Interviewer: The target is a cytochrome c domain-containing protein from Campylobacterales: MMRFLLTCNVFLFLSFTPLLSEDFISKMEYAKMLYSNPRGIGCNKCHGEKAEGAIISKYISRGKEVTLSAPAITSVSKERFSQALTSQHKVMPTYFLTWQEIDSLYYYVSSEVKK

The starting minibinder is: GIDEKIEMLEEIERTNDRFSKKYIKEILKILRELKKSGQANKKPNERLYSIADIMIALYYQQQ

Backbone model:
């Protein structure tokens, strides 16, 4: 009698625990996901997977080589980072981000400096 | 290829409401220069092509 009740409780507990674990997203995991797809073209497509900067294109214009690059953003101040995300740019998309989203993005890119 | 990306982005520039026309025009300008110089599909242009492909995919998702 009591052994069946204990088995039933353990069974229910096991069923519950995996679902809760799988639904939990860490602050860093959320930040990385947002960095990769903030509402369209991910930051990683231009700035690199670790915000290290990257060359987007090299092309010839009027007989001269032009390099279009996205800079490294791992060492940028929070103020400059926020300003870049809220300002209009020619080749960087303008996003409509909340303060929480901007904070999350900054958390991700600033954490890459420590690596 | 690059001709196909240019054609599709020109359609998107005319019809889309998701990306600014200024941003699309800048991407198209670079793609046209790459085509003109015979440098299509050369590294280090793969990020530009990825951006173009994502814009195209997002456009058709909204259809």
């Amino acid at each position: 009698m009591m052994r069946f009740l204990l088995t039933c409780n353990v069974f229910l507990f096991l069923s519950f625990t995996p679902l809760l674990s799988e639904d939990f997203i860490s602050k860093m995991e959320y930040a990385k996901m947002l960095y990769s797809n903030p509402r369209g073209i991910g930051c990683n497509k231009c700035h690199g997977e670790k915000a290290e900067g990257a060359i987007i294109s090299k092309y010839i214009s009027r007989g001269k080589e032009v390099t279009l690059s996205a800079p490294a953003i791992t060492s940028v101040s929070k103020e400059r980072f926020s300003q870049a995300l809220t300002s209009q740019h020619k080749v960087m998309p303008t996003y409509f981000l909340t303060w929480q989203e901007i904070d999350s993005l900054y958390y991700y890119v600033s954490s890459e400096v420590k690596k | 290829g690059i001709d196909e990306k240019i054609e599709m982005l020109e359609e998107i520039e005319r019809t889309n409401d998701r990306f600014s026309k200024k941003y699309i025009k800048e991407i198209l300008k670079i793609l046209r220069e790459l085509k003109k110089s015979g440098q299509a599909n050369k590294k280090p242009n793969e990020r530009l092509y990825s951006i173009a492909d994502i814009m195209i995919a997002l456009y058709y998702q909204q259809q």

Designer: All structures and effects on binding here are a model's predictions, not measurements.

Interviewer: The first mutant combines P44W and L48T. The binder's loop residue P44 rests on target K58, while L48, in helix 3, lies against target I56 and S57 and hydrogen-bonds to I56, backbone to backbone. Would you expect these changes to destabilise the complex?

Designer: Yes, likely severely. No reliable binding pose emerges. Threonine may cover I56 poorly, or tryptophan may crowd the loop, but their effects can't be separated.

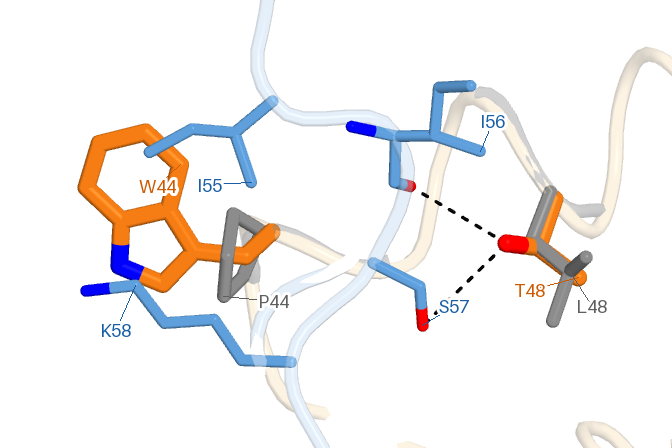
P44W and L48T beside target I56, S57 and K58, with old side chains gray, new ones orange and target residues blue. In every panel, a dashed line is a polar contact in that particular model; the text counts only contacts that most of the models share.

Interviewer: Would P44G alone, removing the proline against target K58, compromise the binder's hold?

Designer: Yes, it likely does, and the pose becomes uncertain. In this sequence, the loop may depend on proline's stiffness.

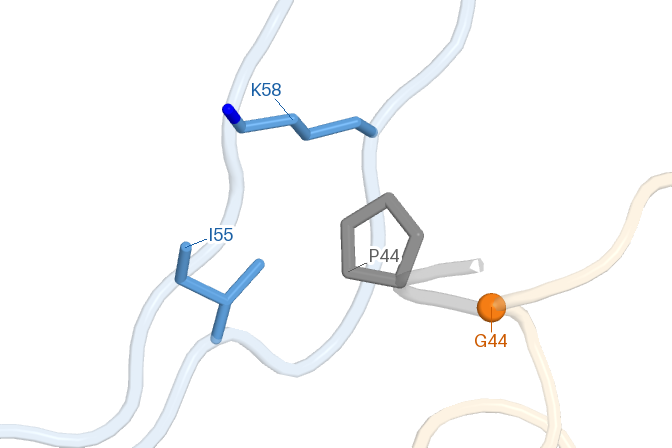
P44G near target I55 and K58.

Interviewer: R47, in helix 3, hydrogen-bonds to the backbone of target N44 and K45 and leans on A54 and I56. Is the R47E mutant a weaker or stronger partner?

Designer: Much weaker, the prediction suggests, with no dependable pose. Arginine donates hydrogen bonds to backbone carbonyls, which the shorter, negative glutamate presumably repels.

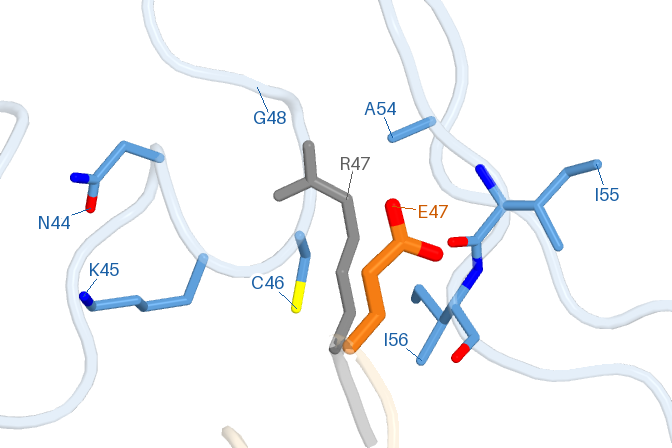
R47E laid onto the parent's pose, with target N44, K45, A54 and I56.

Interviewer: Binder loop residue R18 hydrogen-bonds to the backbone of target R39, and I30 and L34, in helix 2, touch target Y59. What happens to binding with R18M, I30V and L34M?

Designer: It likely falls sharply, and the model can't place the binder confidently. Methionine can't replace arginine's hydrogen bond, and the fit around Y59 may suffer too.

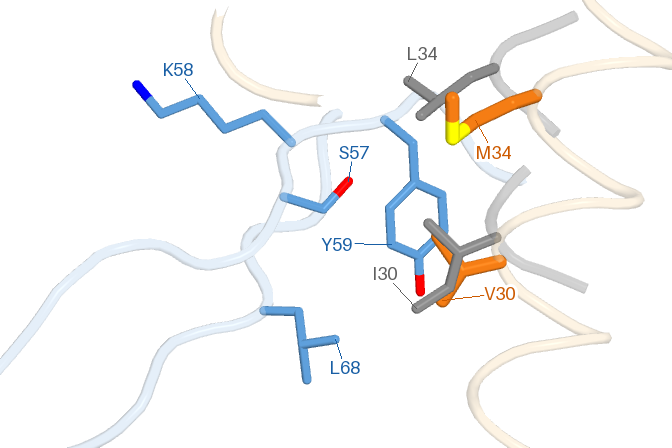
I30V and L34M around target Y59.

Interviewer: The binder's loop residue N45 sits against target S57, hydrogen-bonding to it and to the K58 backbone. Does N45D bind less or more avidly than the parent sequence?

Designer: Far less avidly, by prediction, without a settled pose. Aspartate has nearly the same shape but lacks the amide's hydrogen-bond donor, which this strand probably needs.

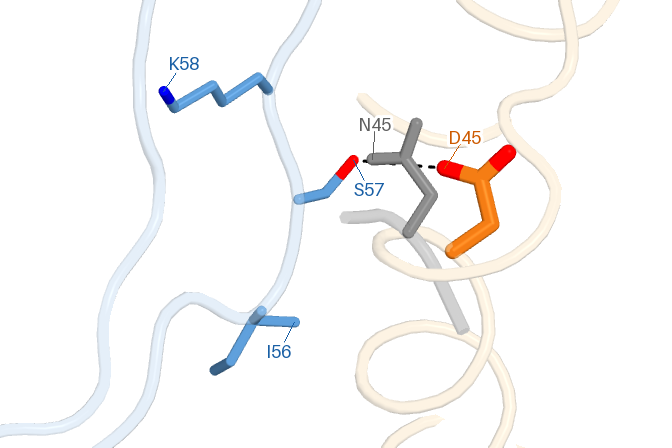
N45D beside target I56, S57 and K58.

Interviewer: Weaker or stronger: the binder with just L34Q, replacing a leucine against target Y59?

Designer: Predicted to be much weaker, with no trustworthy pose. A polar amide probably makes a poor substitute for leucine against the aromatic ring.

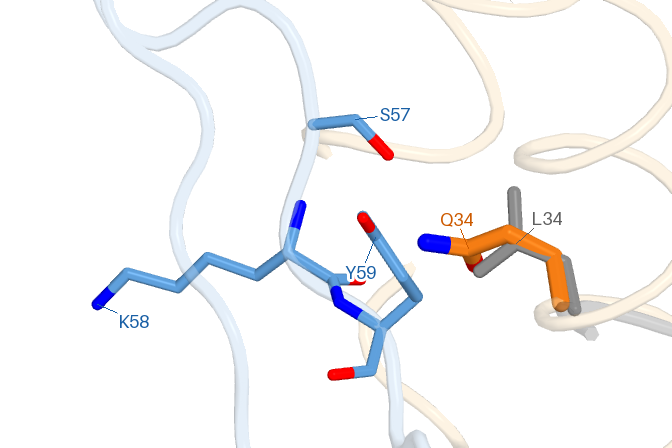
L34Q laid onto the parent's pose, near target Y59.

Interviewer: Besides L34 on target Y59, the binder puts I51 on target I41 and C46, and M55 on I41, both from helix 3. Would you expect L34E, I51V and M55Y to destabilise the complex?

Designer: Yes, likely greatly, and no clear pose remains. Another polar residue at 34 could be enough, so the helix 3 changes can't be judged individually.

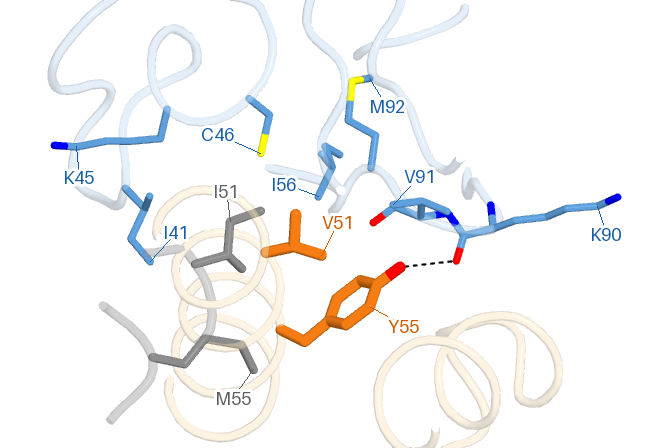
I51V and M55Y near target I41, K45 and C46.

Interviewer: In helix 2, Y23 touches target I41, V91 and P93, and S37 touches target I60. Loop residue D17 has no steady partner. Would D17S, Y23F and S37E compromise the hold?

Designer: Unlikely; the hold probably tightens, and this becomes the parent sequence. F23 keeps tyrosine's contacts and adds target M92, E37 still meets I60, and S17 stays free. Dropping a hydroxyl may suit that nonpolar patch, though the three changes share the credit.

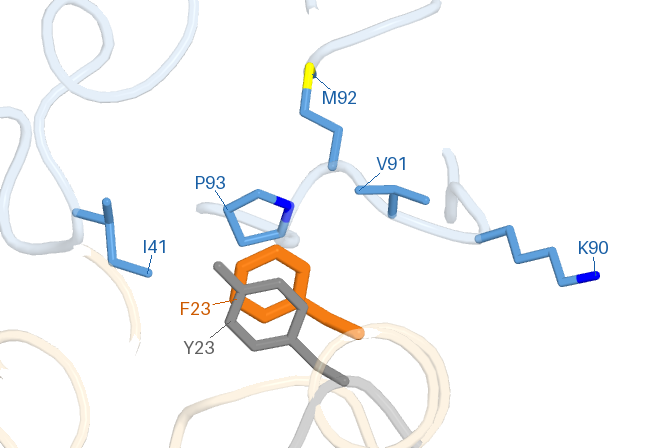
Y23F among target I41, V91, M92 and P93.

Interviewer: Also in helix 2, E26 lies on target K90 and V91, and E33 on target Y59. Loop residue K43 has no lasting contact. Do E26A, E33K and K43Q make a weaker or stronger partner?

Designer: Apparently neither in the prediction, so the parent sequence stands. A26 only grazes V91, K33 keeps Y59 and hydrogen-bonds to target S61, and Q43 remains unengaged. Gains and losses may cancel.

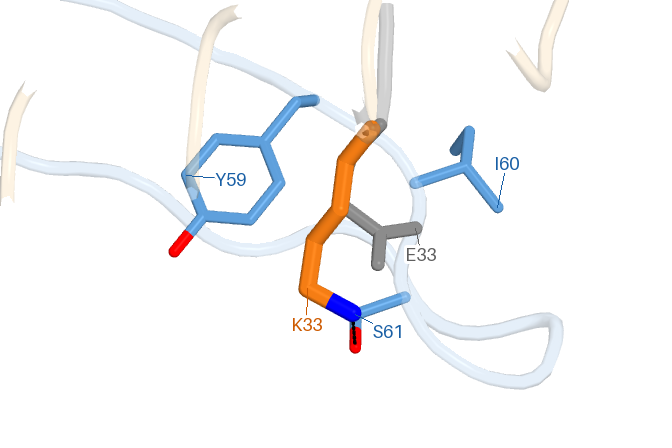
E33K beside target Y59, I60 and S61.

Interviewer: The binder's loop residue F19 rests on target I41. What happens to binding with F19M?

Designer: It likely stays put, and the change isn't kept. M19 makes no steady contact and binder E26 leaves target V91, but binder L58 now reaches I41, perhaps compensating.

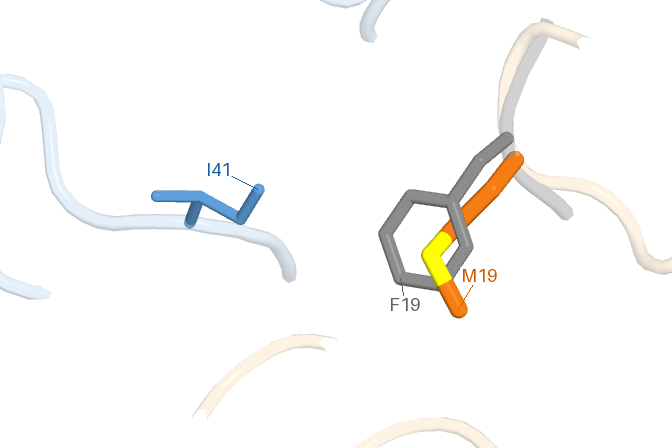
F19M near target I41.

Interviewer: Binder N45 hydrogen-bonds to target S57 and K58, R47 to target N44 and K45, and M55 touches target I41. Is binding less or more avid with N45H, R47V and M55F?

Designer: Far less avid, the model suggests, with no convincing pose. Both hydrogen-bonding positions have already proved sensitive, so they are likelier culprits than M55F.

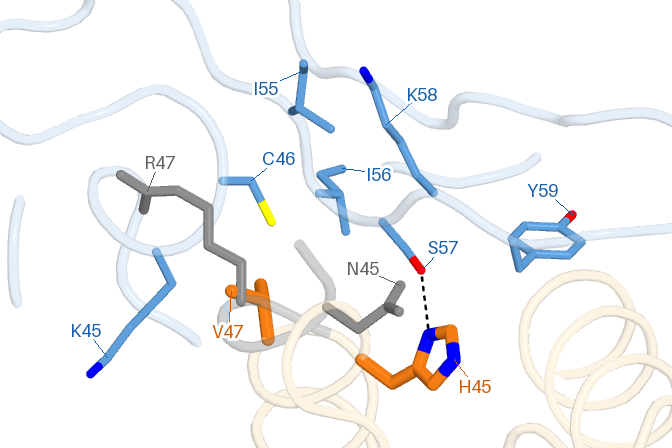
R47V and N45H near target K45, I56, S57 and K58.

Interviewer: Weaker or stronger: L58Q, where the helix 3 leucine lies on target G40?

Designer: Neither, by prediction, so the parent sequence stays. Q58 just brushes target G40 and I41, suggesting that this contact contributes little.

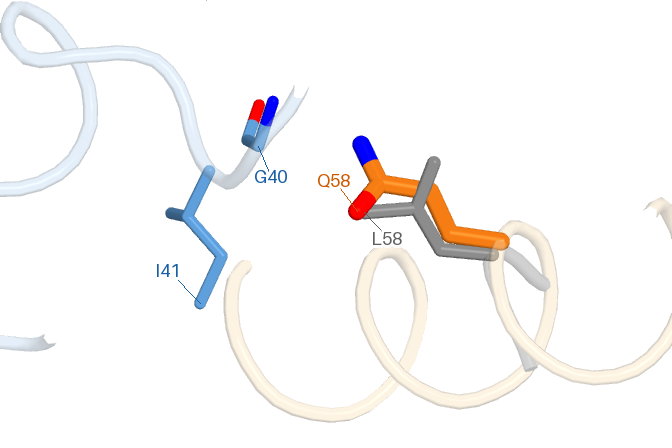
L58Q beside target G40 and I41.

Interviewer: Binder P44 touches target K58, and I54, in helix 3, touches target I41 and K45. Would you expect P44D with I54S to destabilise the complex?

Designer: No, it is likely stabilised, and both changes carry forward. D44 stays on K58, where opposite charges may help. S54 hardly touches its neighbours, but binder S50 gains a hydrogen bond to target K45, I51 reaches target I56, and L58 reaches I41, while E26 loses V91. The smaller serine may let helix 3 settle differently.

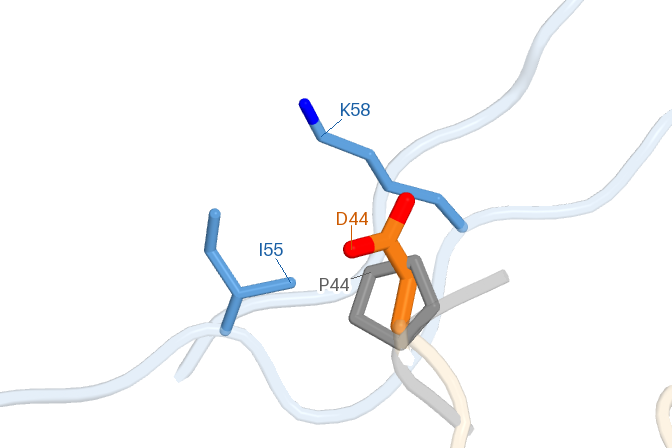
P44D near target I55 and K58.

Interviewer: Binder loop residue K42 grazes target K58 and E65, and D44 rests on K58. Would K42S with D44G compromise the hold?

Designer: Unlikely; the hold probably stays the same, and neither is kept. S42 loses touch, while G44 forms a backbone hydrogen bond with K58, perhaps making up for the missing side chain.

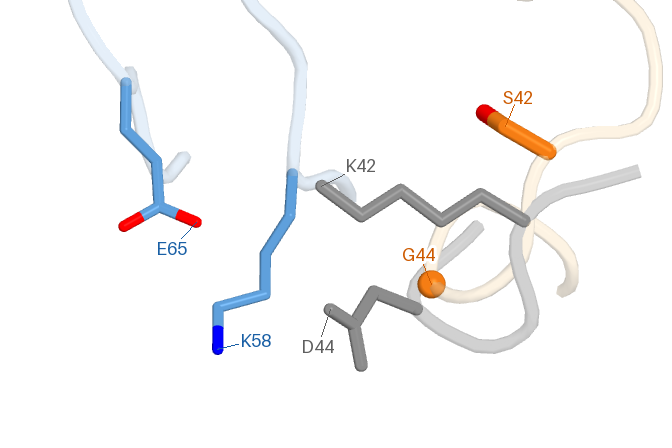
D44G and K42S near target K58 and E65.

Interviewer: In helix 2, K21 has no steady partner and I30 touches target Y59, while D44 still meets target K58. Do K21P, I30F and D44E make a weaker or stronger partner?

Designer: Stronger, the prediction suggests, giving a new parent sequence. F30 spreads across target S57, Y59, V66, T67 and L68. P21 stays free and E44 keeps K58. Binder E26 gains target L68 and V91, and E37 hydrogen-bonds to target S61. The ring plausibly fills space that isoleucine leaves empty, though it isn't tested alone.

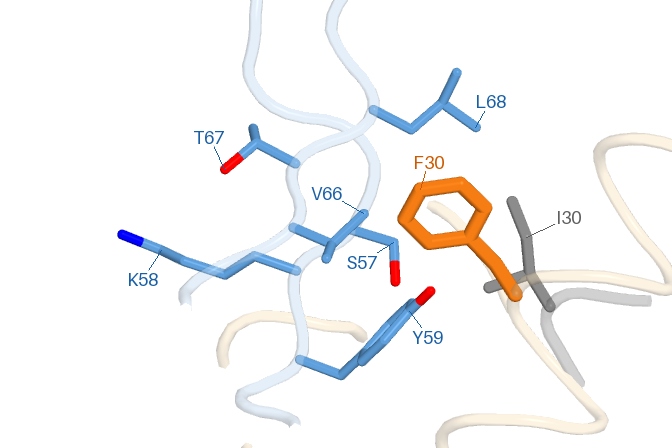
I30F against target S57, Y59, V66, T67 and L68.

Interviewer: In the same helix, I27 skims target L68 and E33 lies on target Y59. What happens to binding with I27L and E33A?

Designer: It likely holds steady, so the parent sequence is retained. L27 loses contact, but A33 still touches Y59, as does binder E37 now. Binder S20 and F23 gain hydrogen bonds to the backbone of target T94 and V91, respectively. Meanwhile F19 and F23 leave target I41, and N45 no longer presses on S57. It looks like an even trade.

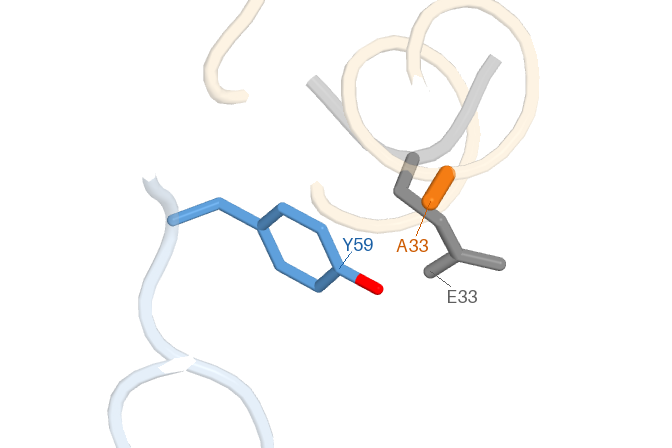
E33A beside target Y59.

Interviewer: Binder E44 rests on target K58. Does E44G bind less or more avidly than the parent sequence?

Designer: More avidly, by prediction, and it is carried forward. G44 only brushes target I56, S57 and K58, and binder R47 stops resting against target K45, so the contacts don't explain the gain. Glycine fares worse than proline in the starting sequence, so its value may depend on the surrounding changes.

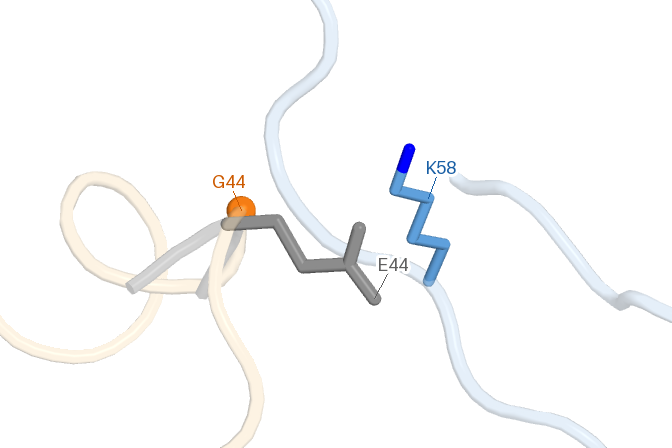
E44G near target K58.

Interviewer: Binder R18 hydrogen-bonds to the backbone of target R39. Loop residue Q39 lies on target Y59 and I60, bonding to the I60 backbone, and L48 sits on target I56 and S57. Weaker or stronger: R18Q, Q39N and L48Y?

Designer: Predicted to be far weaker, with no reliable pose. The shorter side chains may miss their hydrogen bonds, or tyrosine may crowd the strand.

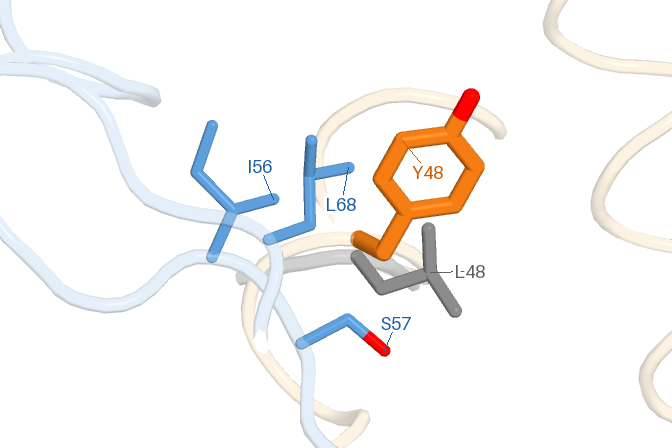
L48Y near target I56, S57 and L68.

Interviewer: Which design is best overall?

Designer: The E44G mutant, predicted to bind far better than the start, with a confidently modelled interface. It carries D17S, K21P, Y23F, I30F, S37E, P44G and I54S: GIDEKIEMLEEIERTNSRFSPKFIKEILKFLRELKKEGQANKKGNERLYSIADSMIALYYQQQ

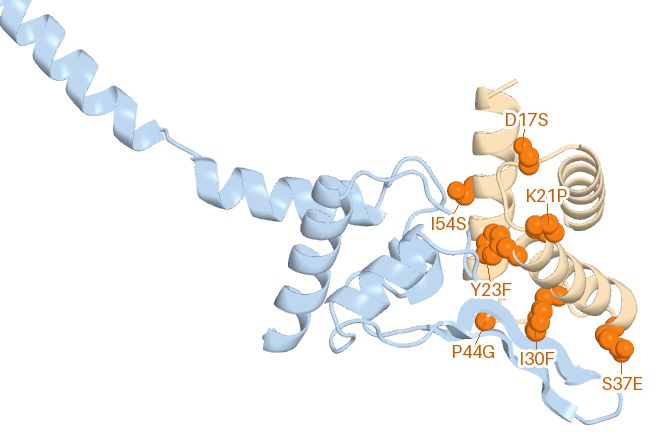
The final complex, with the target pale blue, the binder pale orange and side chains that differ from the start as orange spheres.

Interviewer: What does this target want from a binder?

Designer: The predictions favor hydrogen-bond donors along the target's backbone: binder N45 at target S57 and K58, and binder R47 at target N44 and K45. They also favor nonpolar cover, with L34 on target Y59, F30 between Y59 and L68, and F23 on target I41 and V91 to P93, although both phenylalanines arrive alongside other changes.

Binder R18, Q39, L48, I51 and M55 seem worth keeping, but they are only altered in groups. Positions 19, 33 and 58 appear tolerant, serine is accommodated at 54, and glycine suits 44 only in context. Above all, the predictions argue against acidic side chains at binder positions 45 and 47, and polar ones at 34.